# Nanobody variants against a Bacillales Nudix hydrolase domain-containing protein

The surface covered by this nanobody lay on a Nudix hydrolase domain-containing protein from Bacillales. It comprised a helix bearing an exposed tryptophan and several glutamates, together with the neighbouring strand and loop residues. All structures and binding outcomes described here were predicted by computer, and none was measured.

Target sequence: MPKPYKIAAKAIIFQGDRVLVLRKSKEERLAKNHHGWDFPGGGLEPDEPIMEALAREVWEETGLQVKVVGPVYIHDEVQEEKHLVVIKFACHQPEGELLLSGEHESAFWFPIDDVPGSVLPEWMKDEVARAWHIICNPPVK

Starting nanobody sequence: QLQLVESGGGLVQAGGSMRLSCAASRNTEKLGLGWHRQAPGKQRELVAKIWGDKATYADSVKGRFTISRDNTKNTVYLQMNSLKVEDTAVYYCAAVNVPLAITYWGQGTQVTVSS

Residues are numbered sequentially along each chain, without an antibody numbering scheme. Each trial made one or more replacements in the incumbent, the best design up to that point, and was compared with it.

## 1. Position 54

Glutamine in place of Lys54, in CDR2, gave a poorer predicted binder. The lysine had rested against target Glu60, which the glutamine scarcely reached. A positive charge probably suited this acidic edge better than a neutral amide.

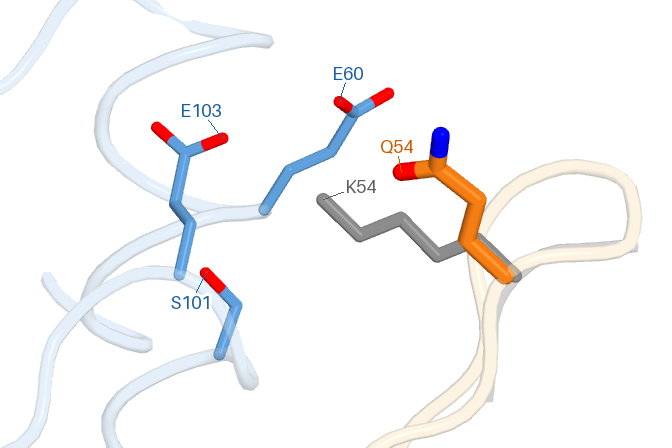
Glutamine (orange) in place of Lys54 (gray), with target Glu60, Ser101 and Glu103 (blue). Here and below, any dashes link polar atoms that lie close in one sampled model; the discussion ignores those that don't recur across predictions.

## 2. Positions 32, 102 and 103

With valine in place of Gly32, threonine in place of Ile102 and tyrosine in place of Thr103, predicted affinity decreased sharply. In CDR3, Thr103 had hydrogen-bonded to target Gln65, while Ile102, like Gly32 in CDR1, had only grazed the target. A bulky tyrosine might have broken that bond, but no reliable complex emerged to show which replacement mattered.

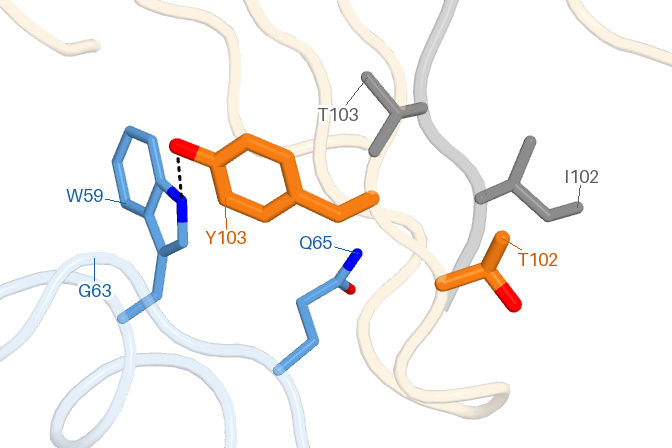
Tyrosine and threonine in place of Thr103 and Ile102, with target Trp59, Gly63 and Gln65.

## 3. Position 56

Proline in place of Thr56 had a strongly negative predicted effect. This CDR2 threonine had lain against target Leu99, and the variant could not be placed with confidence. Proline lacks the hydroxyl and constrains the backbone, and either change may have disturbed the fit.

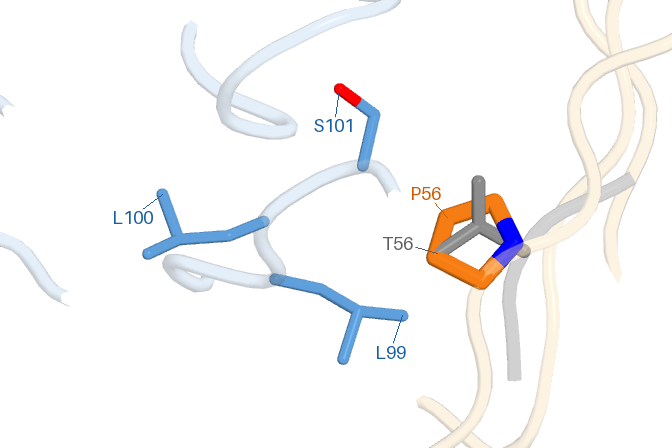
Proline in place of Thr56, with target Leu99, Leu100 and Ser101.

## 4. Positions 32, 50 and 96

Tyrosine in place of Gly32, methionine in place of Ile50 and threonine in place of Val96 made a much poorer predicted binder. Val96 of CDR3 had packed against target Trp59 and Gln65, whereas the other two only brushed Trp59. Added bulk or polarity near that ring was a possible cause, although the variant's binding geometry was uncertain.

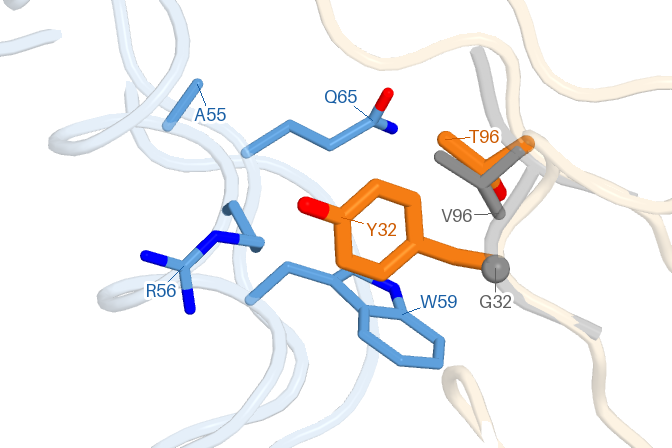
Tyrosine and threonine in place of Gly32 and Val96, with target Trp59 and Gln65.

## 5. Positions 56, 101 and 102

Predicted affinity decreased greatly with valine in place of Thr56, valine in place of Ala101 and proline in place of Ile102. Only Thr56, beside target Leu99, had made substantial contact. No dependable arrangement was found; losing its hydroxyl or reshaping CDR3 could have been responsible.

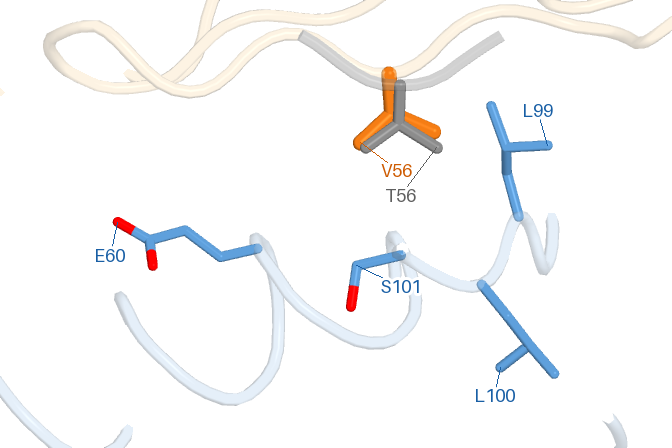
Valine in place of Thr56, with target Glu60, Leu99 and Ser101.

## 6. Positions 49 and 102

The predicted effect of leucine in place of Lys49 and tyrosine in place of Ile102 was strongly negative. From CDR2, Lys49 had lain against target Trp59, Gly63 and Leu99 and hydrogen-bonded to the target backbone at Glu60 and Leu99. A leucine side chain cannot donate such bonds, which may explain why the variant found no convincing position.

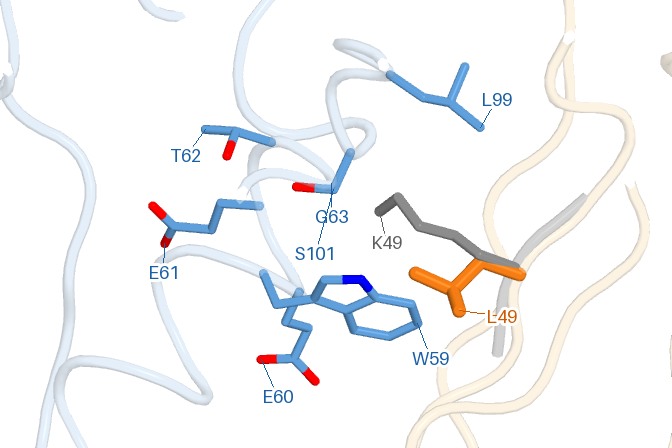
Leucine in place of Lys49, overlaid on the incumbent's pose, with target Trp59, Glu60 and Leu99.

## 7. Positions 32 and 56

Serine in place of Gly32, with leucine in place of Thr56, yielded a far poorer predicted binder. Both replacements enlarged residues close to the target, at its Trp59 and Leu99 respectively. Crowding was plausible, but the complex was too uncertain to confirm it.

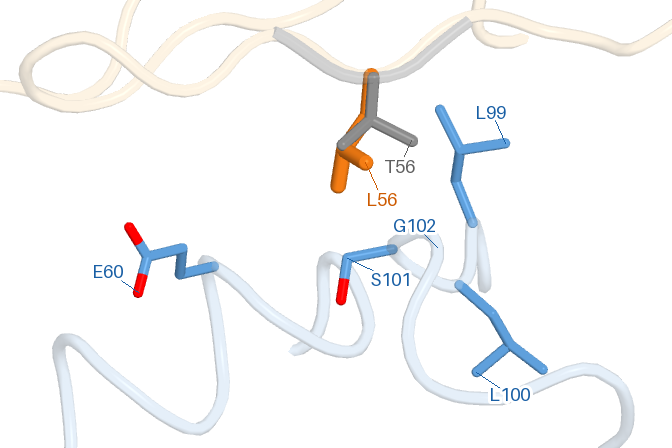
Leucine in place of Thr56, overlaid on the incumbent's pose, with target Leu99, Leu100 and Ser101.

## 8. Position 102

Leucine in place of Ile102 left predicted affinity essentially unchanged and was not retained. Both isomers only skimmed target Gln65, suggesting that this side chain contributed little directly.

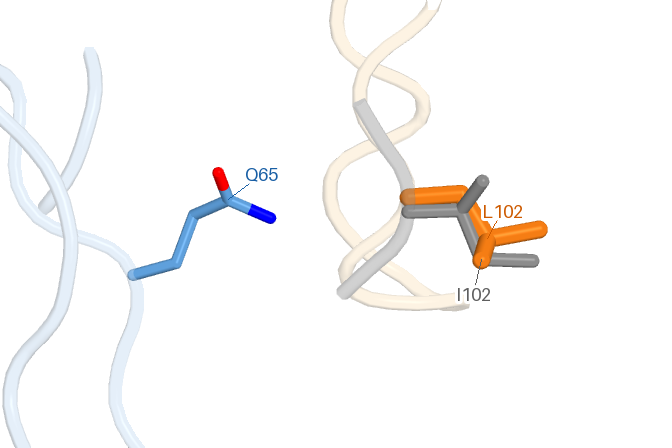
Leucine in place of Ile102, with target Gln65.

## 9. Position 49

Tryptophan in place of Lys49 decreased predicted affinity steeply. No trustworthy complex was obtained. The rigid indole presumably could not follow the slender lysine between target Trp59 and Leu99 to reach the backbone carbonyls.

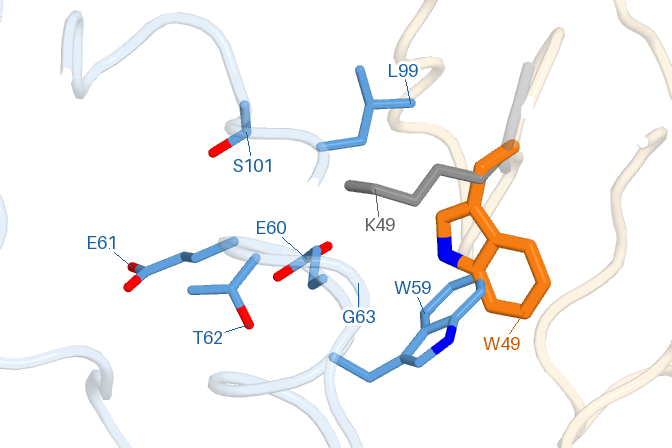
Tryptophan in place of Lys49, overlaid on the incumbent's pose, with target Trp59, Glu60 and Leu99.

## 10. Positions 32 and 50

Together, glutamate in place of Gly32 and arginine in place of Ile50 had a large negative predicted effect. The original residues had made only glancing contact with target Trp59, and the variant's placement was unresolved, so contacts did not explain the loss.

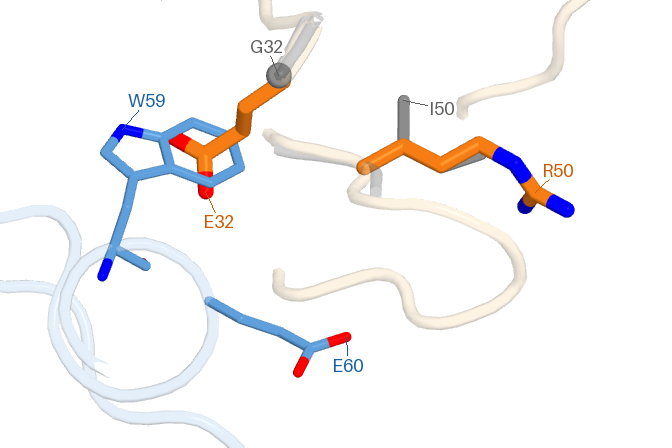
Glutamate and arginine in place of Gly32 and Ile50, overlaid on the incumbent's pose, with target Trp59 and Glu60.

## 11. Position 56

With phenylalanine in place of Thr56, the nanobody was a much poorer predicted binder. It again lacked a well-defined binding mode. Although target Leu99 offered a hydrophobic partner, every variant with a nonpolar residue here fared badly, suggesting a preference for a small, polar side chain.

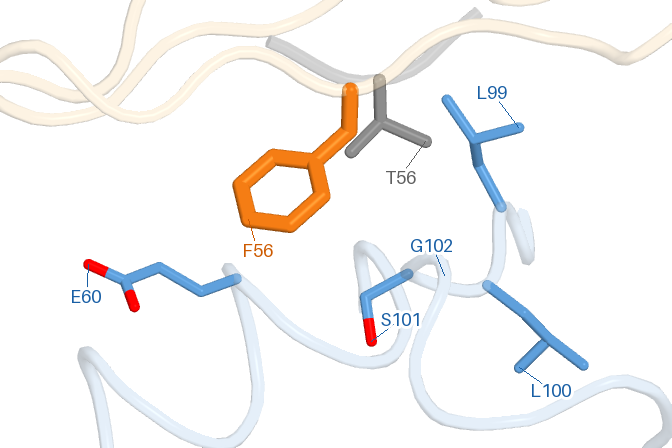
Phenylalanine in place of Thr56, with target Leu99, Leu100 and Ser101.

## 12. Positions 33, 50 and 98

Isoleucine in place of Leu33, valine in place of Ile50 and tyrosine in place of Val98 decreased predicted affinity. The first two positions stayed at the fringe of target Trp59. In CDR3, the tyrosine kept valine's contact with target Ala55 but exchanged Trp59 for Arg56, possibly a poor trade.

The framework also shifted around target Glu97, gaining a hydrogen bond from His36 and packing from Arg44 while losing packing from Leu46. The starting design remained the incumbent.

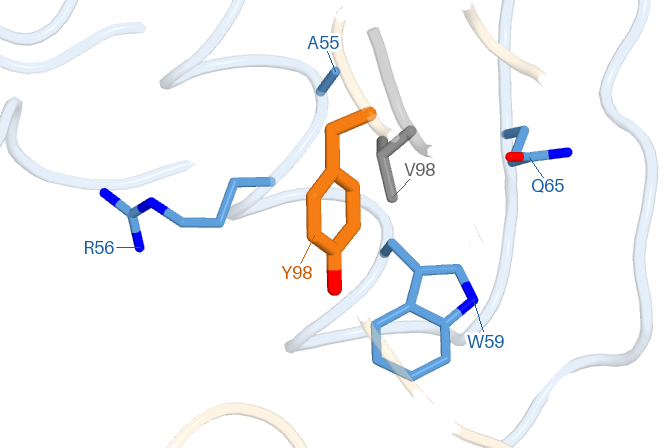
Tyrosine in place of Val98, with target Ala55, Arg56 and Trp59.

## 13. Position 99

Leucine in place of Pro99, in CDR3, produced a far better predicted binder, which became the incumbent. Proline had met target Glu52; leucine kept that contact and also reached target Met51. The backbone of binder Ile102 gained a hydrogen bond to target Gln65. The longer hydrophobic side chain probably covered the helix better, and removing proline may have let the loop adjust.

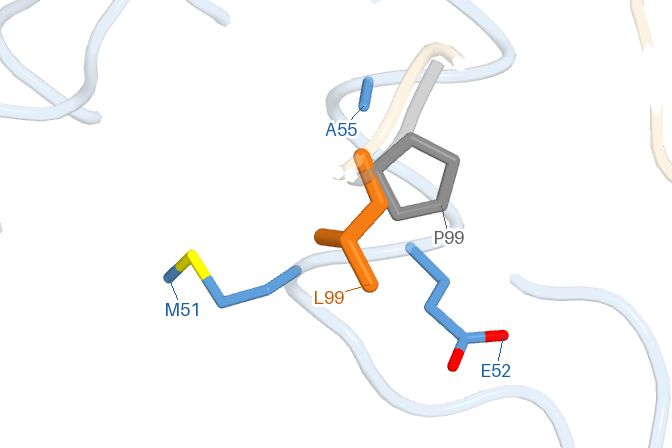
Leucine in place of Pro99, with target Met51, Glu52 and Ala55.

## 14. Positions 98 and 99

Aspartate in place of Val98 and arginine in place of the binder's Leu99 had a severely negative predicted effect. These positions had covered target Met51, Glu52, Ala55 and Trp59, and the variant could not be reliably positioned. Burying charges against this largely nonpolar patch was probably costly.

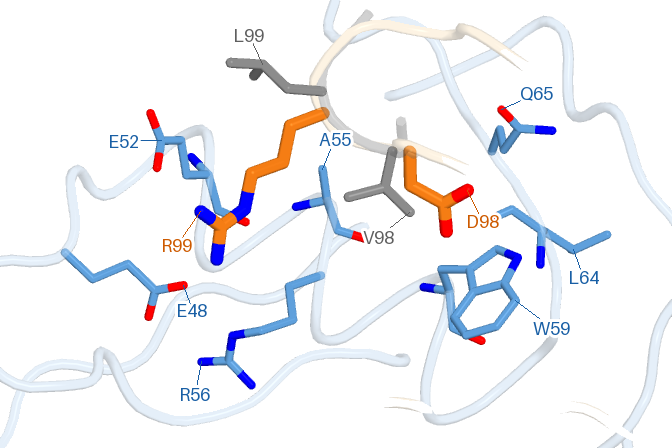
Aspartate and arginine in place of binder Val98 and Leu99, overlaid on the incumbent's pose, with target Glu52, Ala55 and Trp59.

## 15. Positions 49 and 58

Predicted affinity decreased sharply with leucine in place of Lys49 and valine in place of Ala58. The leucine still touched target Trp59 and Leu99, and the valine added CDR2 packing against the latter. However, lysine's hydrogen bonds and its contact with target Gly63 disappeared, as did the bond from binder Ile102 to target Gln65. Hydrophobic contact apparently could not compensate.

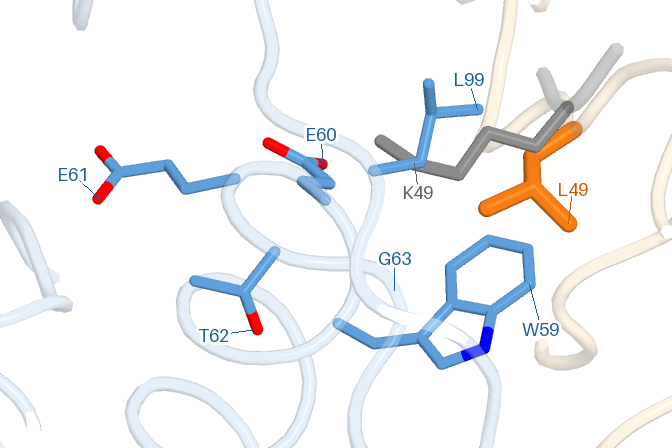
Leucine in place of Lys49, with target Trp59, Glu60, Gly63 and Leu99.

## 16. Positions 51 and 101

Tyrosine in place of Trp51 and arginine in place of Ala101 increased predicted affinity, and both were carried forward. In CDR2, the tyrosine preserved contacts with target Arg56 and Trp59 and added Glu60.

Where alanine had hardly reached target Gln65, the CDR3 arginine extended across target Gln65, Val66, Lys67 and Glu95, forming a salt bridge with Glu95 and a hydrogen bond to the Gln93 backbone. These gains plausibly outweighed the loss of binder Ile102's backbone bond, although neither replacement was tested alone.

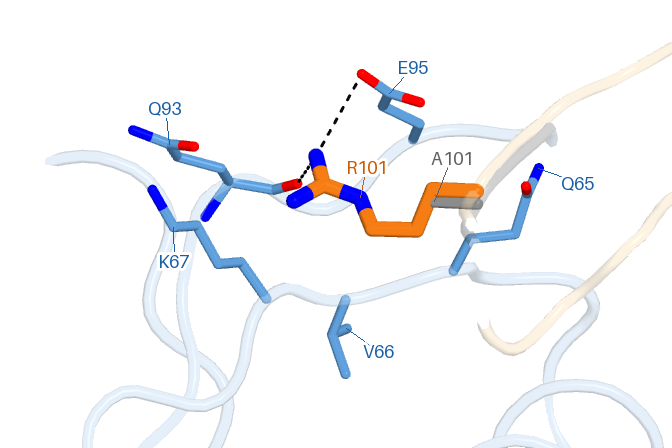
Arginine in place of Ala101, with target Gln65, Val66, Lys67, Gln93 and Glu95.

## 17. Positions 50 and 101

Phenylalanine in place of Ile50 and serine in place of Arg101 made a far poorer predicted binder. Position 50 remained marginal to target Trp59, while the short serine gave up arginine's packing, hydrogen bond and salt bridge to target Glu95. That loss was the likelier cause, though phenylalanine might also have strained CDR2.

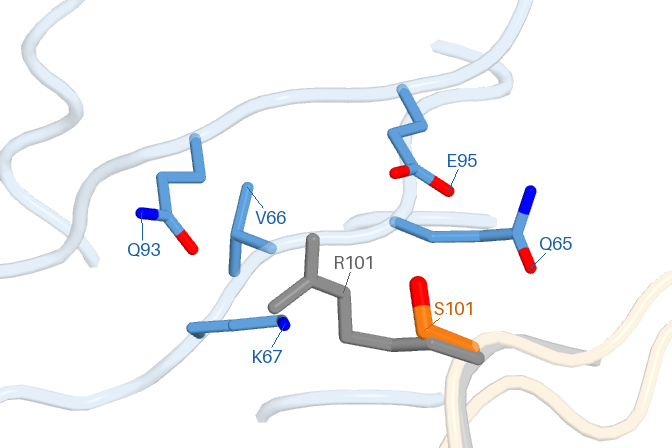
Serine in place of Arg101, with target Gln65, Gln93 and Glu95.

## 18. Positions 51, 57 and 98

The predicted effect of tryptophan in place of Tyr51, asparagine in place of Tyr57 and proline in place of Val98 was positive, and all three were kept. The restored tryptophan retained target Arg56 and Trp59 but released Glu60, and position 57 in CDR2 remained peripheral to target Leu99. Proline covered target Ala55 and Trp59 as valine had, while binder Arg101 lost its packing against target Gln65. These changes did not explain the gain; proline may have stiffened CDR3 in a suitable shape.

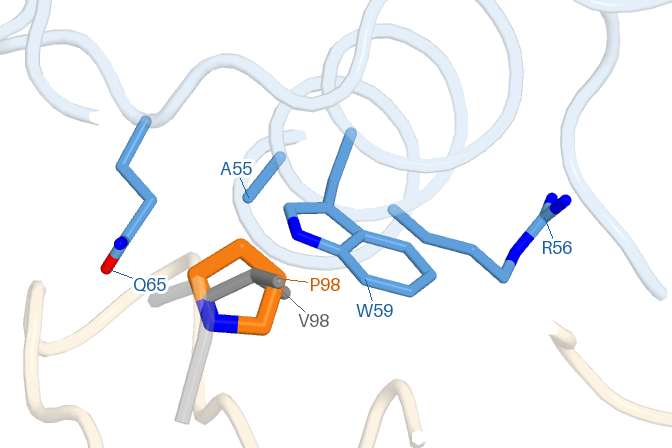
Proline in place of Val98, with target Ala55, Arg56, Trp59 and Gln65.

## The final design and the target's preferences

The design from trial 18 was the best overall, a far better predicted binder than the start, with a confidently modelled interface. It differed from the start by Asn57, Pro98, Leu99 and Arg101.

Final nanobody sequence: QLQLVESGGGLVQAGGSMRLSCAASRNTEKLGLGWHRQAPGKQRELVAKIWGDKATNADSVKGRFTISRDNTKNTVYLQMNSLKVEDTAVYYCAAVNPLLRITYWGQGTQVTVSS

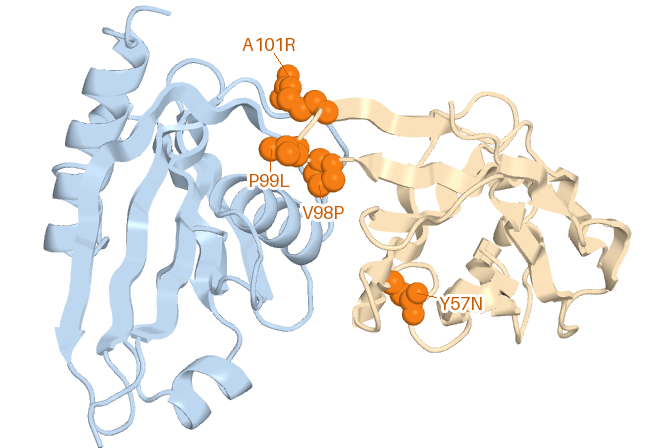
The final complex, with the target pale blue, the binder pale orange and side chains that differ from the start as orange spheres.

The predictions favored nonpolar cover for the target helix: binder Trp51, Val96 and Pro98 around target Trp59, and leucine at binder position 99 against target Met51 and Ala55. Around this core they favored polar anchors, with binder Lys49 bonded to the target backbone, Thr103 to target Gln65, and the backbone of framework Leu46 to target Glu97. Long, positively charged side chains suited the acidic margins, where binder Lys54 paired with target Glu103 and binder Arg101 with target Glu95. The compact binder Thr56 suited the target loop at Leu99 and Ser101.

In the binder, the predictions argued against hydrophobic replacements at positions 49 and 56 and against removing the charge at 54. With less certainty, because the replacements came in combination, they also disfavored charges at 98 and 99, a short side chain at 101, and changes to Gly32 or Ile50.